# Side-chain swaps in a minibinder against a GntR family regulator

The target, a GntR family transcriptional regulator from Actinomycetes, possibly a single domain: MRAARFEVMAELEGMAARLCARRIERESIERLEDTLRACERYATAGDADGYYYANADFHGVVSEACGNEYLRQQAHALKRALQPYRRLQLRVPDRMRRSLAEHRAIADAIVAGDAEAAENAARDHVLVQVKEFSQLVRTWRHLTDSARDAG

The starting 77-residue minibinder: ESAWLRAAKRAVEKLNGQAGDGEGFSREELIEQLEFFREFFRDELEEAEEDNDPEAVEDFRDKIRFAEVSIAYVRSQ

Modelled complex:
Amino acid sequence: MRAARFEVMAELEGMAARLCARRIERESIERLEDTLRACERYATAGDADGYYYANADFHGVVSEACGNEYLRQQAHALKRALQPYRRLQLRVPDRMRRSLAEHRAIADAIVAGDAEAAENAARDHVLVQVKEFSQLVRTWRHLTDSARDAG
Amino acid sequence: ESAWLRAAKRAVEKLNGQAGDGEGFSREELIEQLEFFREFFRDELEEAEEDNDPEAVEDFRDKIRFAEVSIAYVRSQ
């Protein structure tokens, strides 16, 4: 069930970025760039909590600028189910740096008006989280299996 | 010390080693992550019960138990 939610969330975030690339106005581009600069500052400082909130602001601008309130609400509902994991994930080695690079790709595509690139970048950004989550689940399964076998 | 408790200590060490700042996760952050895994496997258990898949049911029950043992361990530290 949660894996299915990740798949849907990836498609919704991709769609939001695609629409955003077509619809975003100059003022919202400035806001998007401001949130990216905040992400950069927190990543440089090693401040995962600050980065988490700056990251939420970045995605908030994309969602607002996509011009589809129904889509925004559906994506938000799915994100809430994953919030604790997403916040803690940012403290994994190199995750903030990799996340920042992913945000740059999304923002560059949006600013260029390249709807397909924006969609692909945003979808892939979510799928990276799925991949890293899956690695933790496999670790958990391995440790559980070892405990059962020892017992 | 049970095998479950020994494995829980190793799991907590592995989770804590994933923190990139060298300080590890706080006790509250560790509990939050473990509670997320517990709820994740509770959702999987519910689906396995609806699918009438007894092997998966037992597997997910064990994963839930493991998360609960790990939470108790972290709280005792």

The site is mostly helical. It includes the target's Arg2 and Phe133, a patch around Tyr85 and Leu88, and a stretch from Leu136 to Ala150 where hydrophobic residues such as Trp140 lie near the charged Arg141, Asp145 and Arg148.

All structures and binding effects here are inferred by computation, not observed in experiments. Each mutant is built from and compared with the reference, the best design so far.

## 1. Binder position 63

Lys63, in helix 3, rests against the target's Trp140, Arg141 and Thr144, close to the positive charges of Arg141 and Arg148. What does p.Lys63Gln do?

Prediction: The swap is expected to help, and the mutant becomes the reference. Gln63 stays against Arg141 and hydrogen-bonds to Thr144, while the binder's Asp59 gains a salt bridge with Arg141. A neutral, polar side chain probably relieves charge repulsion.

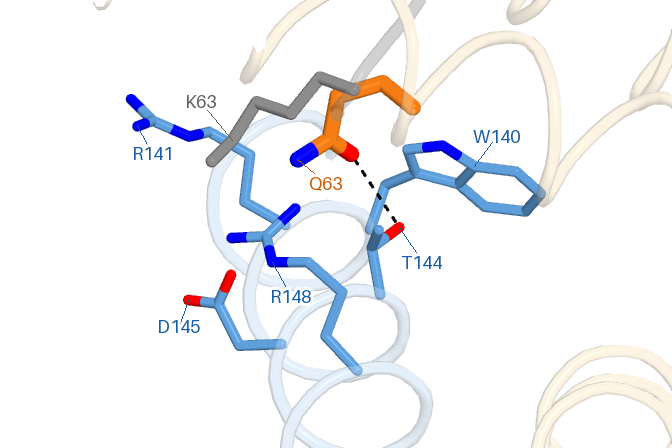
The p.Lys63Gln swap near target Trp140, Arg141, Thr144 and Arg148, with the old side chain gray, the new one orange and target residues blue. In every panel, a dashed line is a polar contact in that particular model; the text follows the consensus of the predictions, so the two can differ.

## 2. Binder positions 32, 37 and 67

In helix 2, Glu32 has no consistent target contact and Phe37 lies against the target's Leu136 and Trp140. Ala67, in helix 3, also meets Trp140. How does p.Glu32Arg/p.Phe37Tyr/p.Ala67Thr fare?

Prediction: These swaps are expected to hurt and are dropped. Arg32 finds no lasting partner, Tyr37 keeps the old contacts, and Thr67 hydrogen-bonds to Trp140. The binder shifts, losing contacts with the target's Arg2, Pro84 and Thr144. Added hydroxyls may disturb the fit around Trp140, but no swap is tested alone.

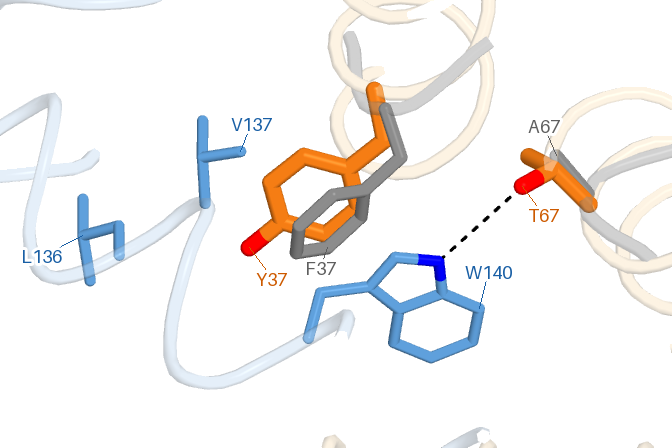
The p.Phe37Tyr/p.Ala67Thr swaps by target Leu136 and Trp140, with the old binder superimposed on the new pose.

## 3. Binder positions 29, 32 and 40

Along helix 2, Glu29 grazes the target's Arg91, Glu32 lacks a regular partner, and Phe40 contacts the target's Arg2, Phe133 and Val137. What follows from p.Glu29Gly/p.Glu32Phe/p.Phe40Glu?

Prediction: The combination is expected to hurt badly and is discarded. No reliable bound arrangement emerges. A charge replacing Phe40 on a hydrophobic patch is one suspect, though glycine could also destabilize the helix.

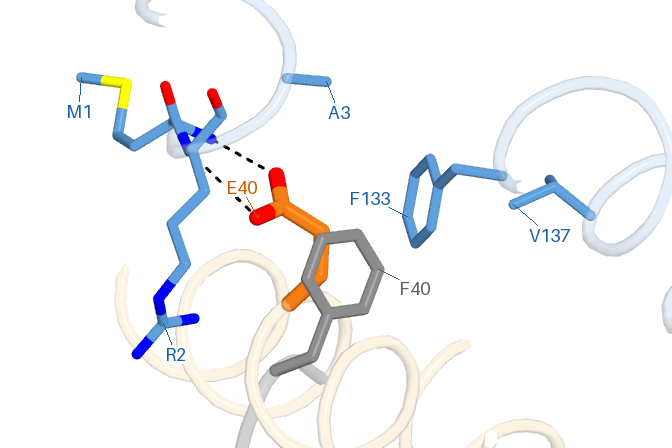
The p.Phe40Glu swap near target Arg2, Phe133 and Val137.

## 4. Binder position 37

Phe37 covers the target's Leu136 and Trp140 from helix 2. What is the effect of p.Phe37Glu alone?

Prediction: This swap is expected to hurt severely, so Phe37 stays. The mutant cannot be placed on the target with confidence. Burying a carboxylate against these hydrophobic side chains would strip away its water without supplying a countercharge, which likely explains the loss.

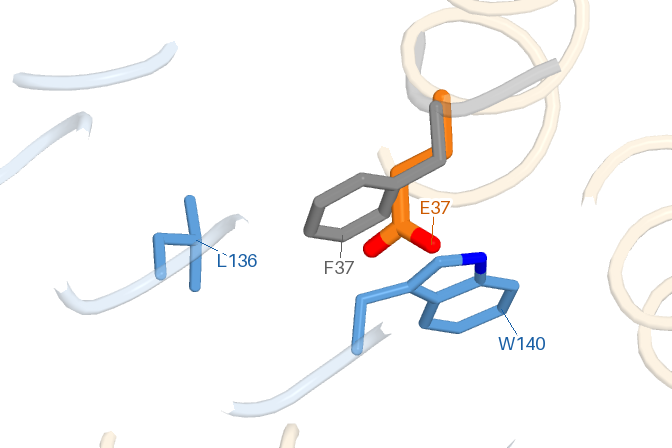
The p.Phe37Glu swap by target Leu136 and Trp140, with the mutant superimposed on the reference pose.

## 5. Binder positions 20, 25 and 36

In the loop after helix 1, Gly20 brushes the target's Pro93 and Phe25 leans on its Arg91. Phe36, in helix 2, sits against the target's Pro84, Tyr85 and Phe133. What happens with p.Gly20Arg/p.Phe25Ile/p.Phe36Tyr?

Prediction: The trio is expected to hurt greatly and is set aside. The binding position becomes uncertain, so contacts cannot explain the result. The loop may need glycine's flexibility, or the surface around Phe36 may not accommodate a hydroxyl.

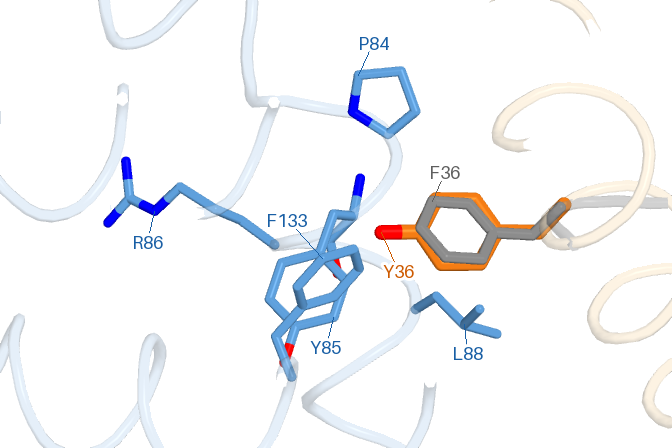
The p.Phe36Tyr swap near target Pro84, Tyr85 and Phe133, with the mutant overlaid on the reference pose.

## 6. Binder position 59

Asp59, in helix 3, forms salt bridges with the target's Arg141 and Arg148 but lies near its negative Asp145. How does p.Asp59His compare?

Prediction: Little change is expected, and the reference stands. His59 only skims those residues, while the binder's Gln63 gains contact with Trp140. Lost attraction and relieved repulsion may roughly cancel.

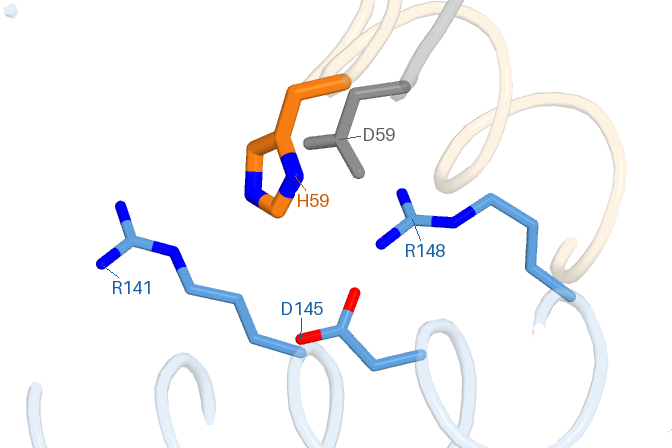
The p.Asp59His swap near target Arg141, Asp145 and Arg148.

## 7. Binder positions 19, 25 and 37

Ala19, in helix 1, just reaches the target's Pro93. Loop residue Phe25 contacts the target's Arg91, and Phe37 its Leu136 and Trp140. What does p.Ala19Ser/p.Phe25Trp/p.Phe37Leu do?

Prediction: The set is expected to make little difference and is not kept. Each new side chain retains its predecessor's contacts, although the binder's Gln63 trades its hydrogen bond to Thr144 for a backbone one with Trp140. Position 37 seems to need hydrophobic character more than an aromatic ring.

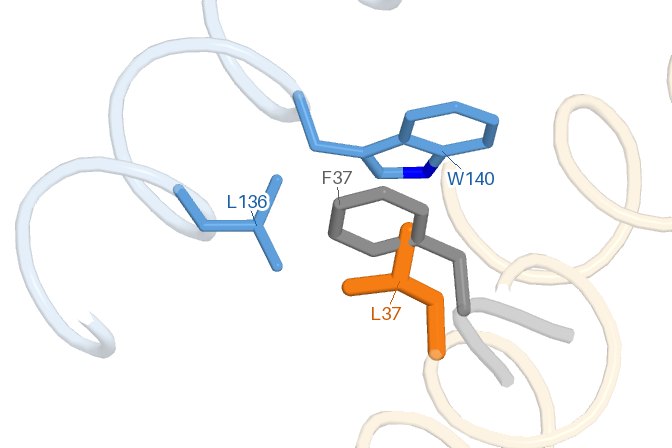
The p.Phe37Leu swap beside target Leu136 and Trp140.

## 8. Binder position 14

Lys14, in helix 1, makes only glancing contact with the target's Leu143. What comes of p.Lys14Leu?

Prediction: Leucine is expected to help, and this mutant becomes the reference. Leu14 settles against the target's Leu136 and Thr139. The binder's Arg10 and Gln18 gain contacts with Leu143 and Leu136 respectively, though Ala7 loses its contact with Ala147. A nonpolar side chain probably suits this surface better than a charged one.

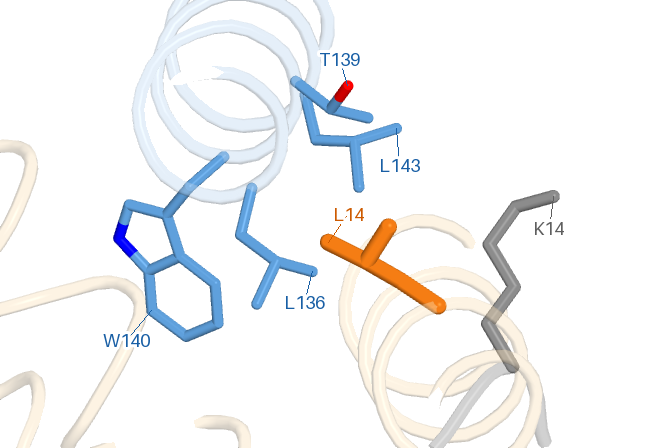
The p.Lys14Leu swap near target Leu136, Thr139, Trp140 and Leu143.

## 9. Binder position 7

Ala7, in helix 1, sits at the fringe of the target's Leu143 and Ala147. How does p.Ala7Ile fare?

Prediction: The swap is expected to hurt, so alanine remains. Ile7 does press against both residues, but the binder's Ala3 loses Ala147, and Gln63 exchanges packing against Trp140 for a hydrogen bond. The contacts offer no clear explanation; isoleucine may crowd the interface or suit the helix less well.

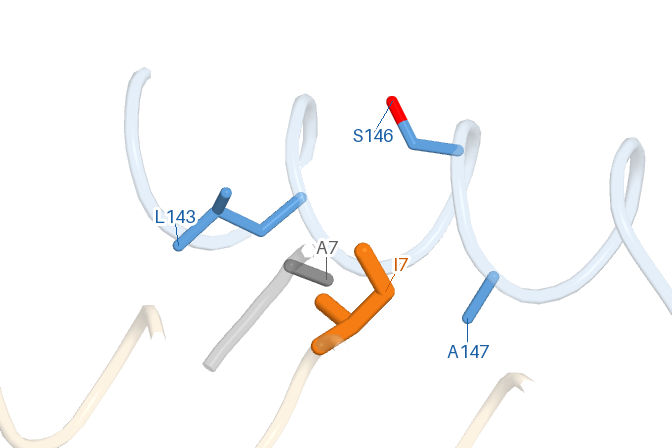
The p.Ala7Ile swap near target Leu143, Ser146 and Ala147.

## 10. Binder position 66

Phe66, in helix 3, nestles against the target's Trp140, Leu143 and Thr144. What is the effect of p.Phe66Ile?

Prediction: The expected effect is about neutral, and the reference is unchanged. Ile66 reaches the same residues. The binder's Leu14 gains contact with Trp140, while Trp4 loses Arg148. An aliphatic side chain can apparently stand in for the ring.

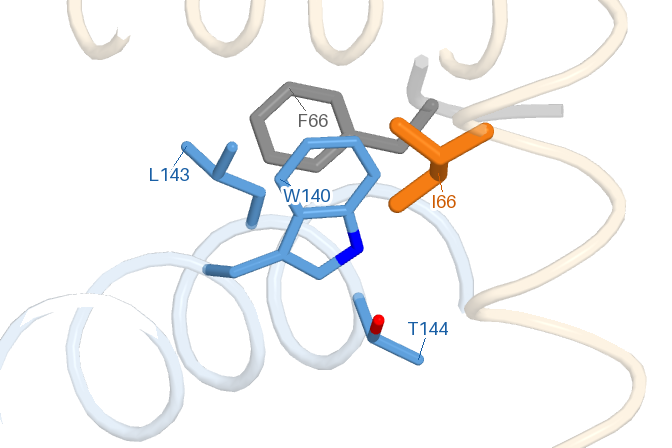
The p.Phe66Ile swap beside target Trp140, Leu143 and Thr144.

## 11. Binder positions 14 and 36

Leu14, in helix 1, contacts the target's Leu136 and Thr139, while Phe36, in helix 2, meets its Pro84, Tyr85 and Phe133. What happens with p.Leu14Asn/p.Phe36Met?

Prediction: Together they are expected to hurt, and neither is kept. Asn14 scarcely reaches Thr139, and Met36 retains only Pro84. Both lose hydrophobic contact, so either or both could be responsible.

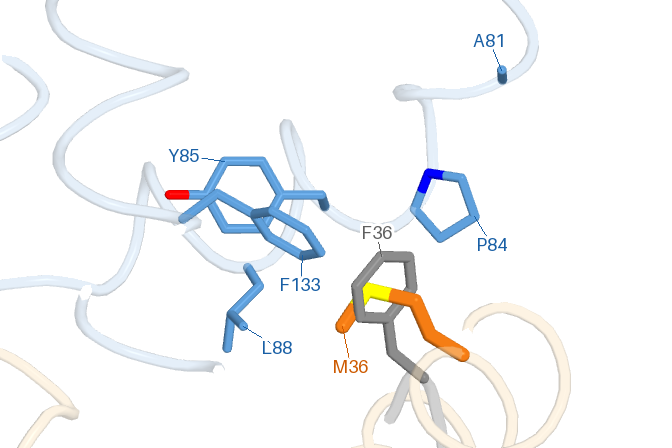
The p.Phe36Met swap near target Pro84, Tyr85 and Phe133.

## 12. Binder position 43

Asp43, in helix 2, is only lightly in touch with the target's Arg2. What does p.Asp43Gln do?

Prediction: Binding is expected to stay much the same, and the swap is not adopted. Gln43 has no persistent contact, but the binder's Glu47 and Asp51 form salt bridges with the target's Arg5 and Arg2 respectively. Neighboring acids may compensate.

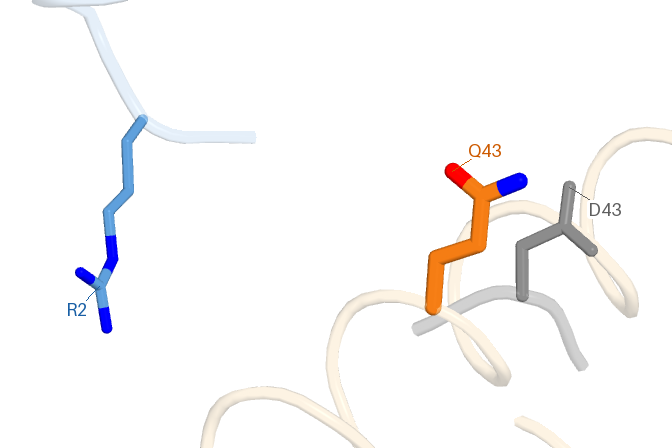
The p.Asp43Gln swap near target Arg2.

## 13. Binder positions 33 and 66

Gln33, in helix 2, rests on the target's Leu88, and Phe66, in helix 3, on its Trp140, Leu143 and Thr144. How does p.Gln33Phe/p.Phe66Leu compare?

Prediction: The pair is expected to help, giving a new reference. Phe33 spans the target's Tyr85, Leu88 and Leu136, while Leu66 keeps Trp140 and Thr144. The binder's Leu15 also reaches Leu136. Wider hydrophobic coverage by Phe33 is a plausible cause, though neither swap is isolated.

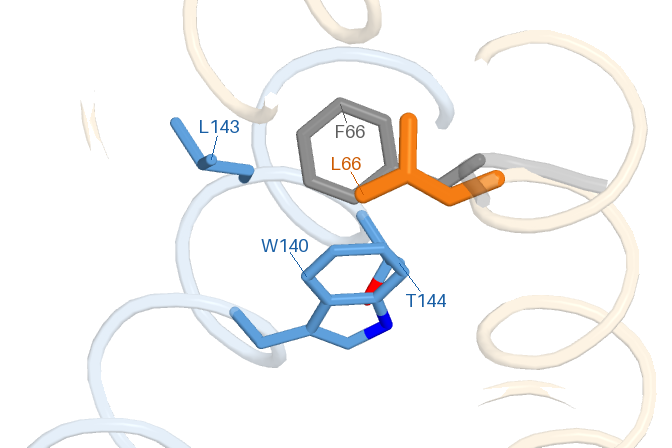
The p.Phe66Leu swap near target Trp140, Leu143 and Thr144.

## 14. Binder positions 19, 34 and 41

Ala19, in helix 1, grazes the target's Val92. In helix 2, Leu34 touches the target's Trp140, and Phe41 its Val137 and Trp140. What follows from p.Ala19Lys/p.Leu34Ala/p.Phe41Tyr?

Prediction: This combination is expected to help and takes over as the reference. Lys19 lies along the target's Arg91, Val92 and Pro93. Ala34 loses contact, Tyr41 keeps Trp140, and the binder's Leu14 and Leu15 now meet Trp140 too. Trimming residue 34 may let helix 1 approach, but the swaps' contributions cannot be separated.

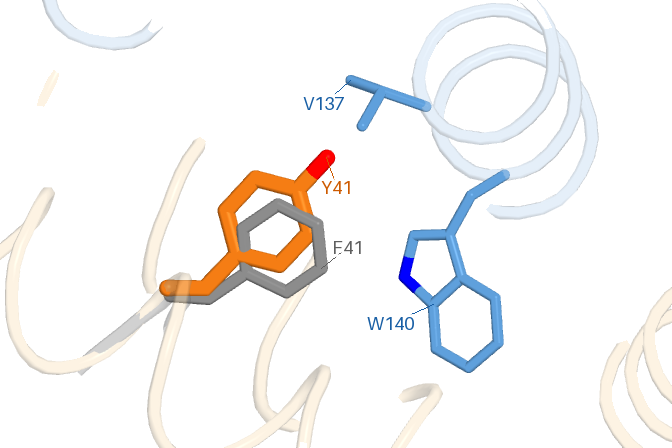
The p.Phe41Tyr swap near target Val137 and Trp140.

## 15. Binder positions 41 and 66

Tyr41, in helix 2, and Leu66, in helix 3, both contact the target's Trp140, with Leu66 also meeting Leu143 and Thr144 in the current reference. What comes of p.Tyr41Asn/p.Leu66Met?

Prediction: These swaps are expected to hurt heavily and are discarded. Met66 preserves the old contacts, but Asn41 has no stable partner, and the binder's Leu14 loses Leu136 and Trp140. Removing the ring at 41 is the likelier cause, although methionine may contribute.

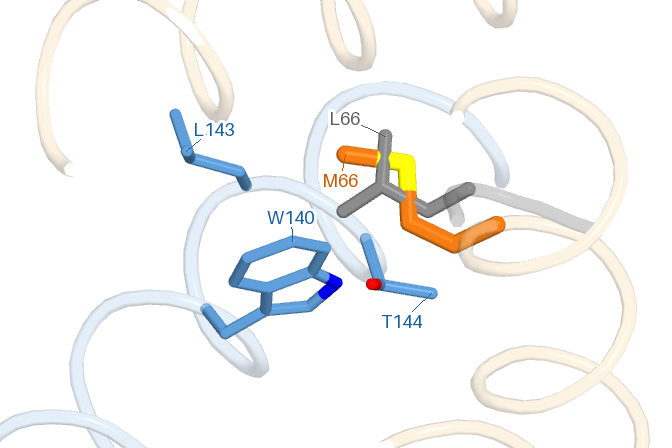
The p.Leu66Met swap beside target Trp140, Leu143 and Thr144.

## 16. Binder positions 33 and 44

In helix 2, Phe33 covers the target's Tyr85, Leu88 and Leu136, while Glu44 contacts its Arg2 and forms a salt bridge with Arg5. How does p.Phe33Ile/p.Glu44Asp fare?

Prediction: The pair is expected to hurt, so the reference stays. Ile33 keeps only Leu88, Asp44 loses the salt bridge, and the binder's Leu14 and Leu15 lose Trp140. Both replacements may be too short to reach their former partners.

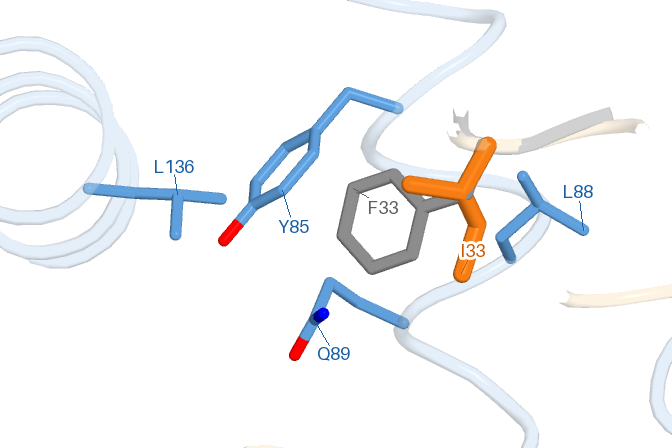
The p.Phe33Ile swap near target Tyr85, Leu88 and Leu136.

## What this target wants from a binder

The best design is mutant 14, carrying p.Lys14Leu/p.Ala19Lys/p.Gln33Phe/p.Leu34Ala/p.Phe41Tyr/p.Lys63Gln/p.Phe66Leu. It is predicted to bind far better than the start, with a confidently modelled interface.

Its sequence: ESAWLRAAKRAVELLNGQKGDGEGFSREELIEFAEFFREFYRDELEEAEEDNDPEAVEDFRDQIRLAEVSIAYVRSQ

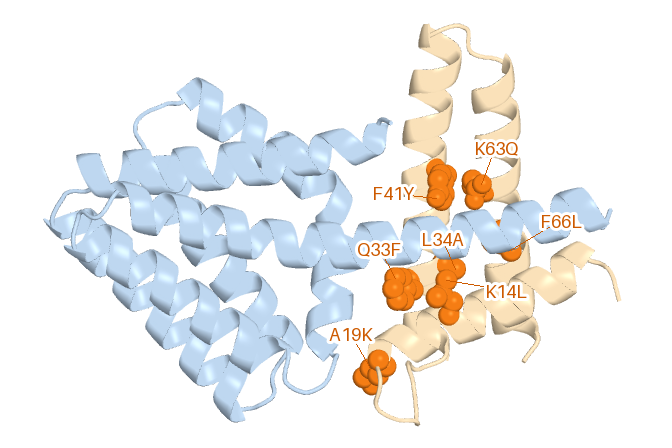
The final complex, with the target pale blue, the binder pale orange and side chains that differ from the start as orange spheres.

The predictions favor hydrophobic coverage of the target's Leu136 and Trp140: leucine at binder position 14, phenylalanine or perhaps leucine at 37, an aromatic ring at 41, and leucine, isoleucine or phenylalanine at 66. Phenylalanines at 33, 36 and 40 cover the surface around the target's Tyr85, Leu88 and Phe133, though the evidence for these and for 41 comes from combined swaps.

At the edges, they favor neutral, polar glutamine at binder position 63, small alanine at 7, and acids that reach the target's Arg2 and Arg5. Positions 43 and 59 appear more forgiving. The predictions argue against a charge in the hydrophobic center, a lysine facing the target's Arg141 and Arg148, and short polar replacements for the side chains around Trp140.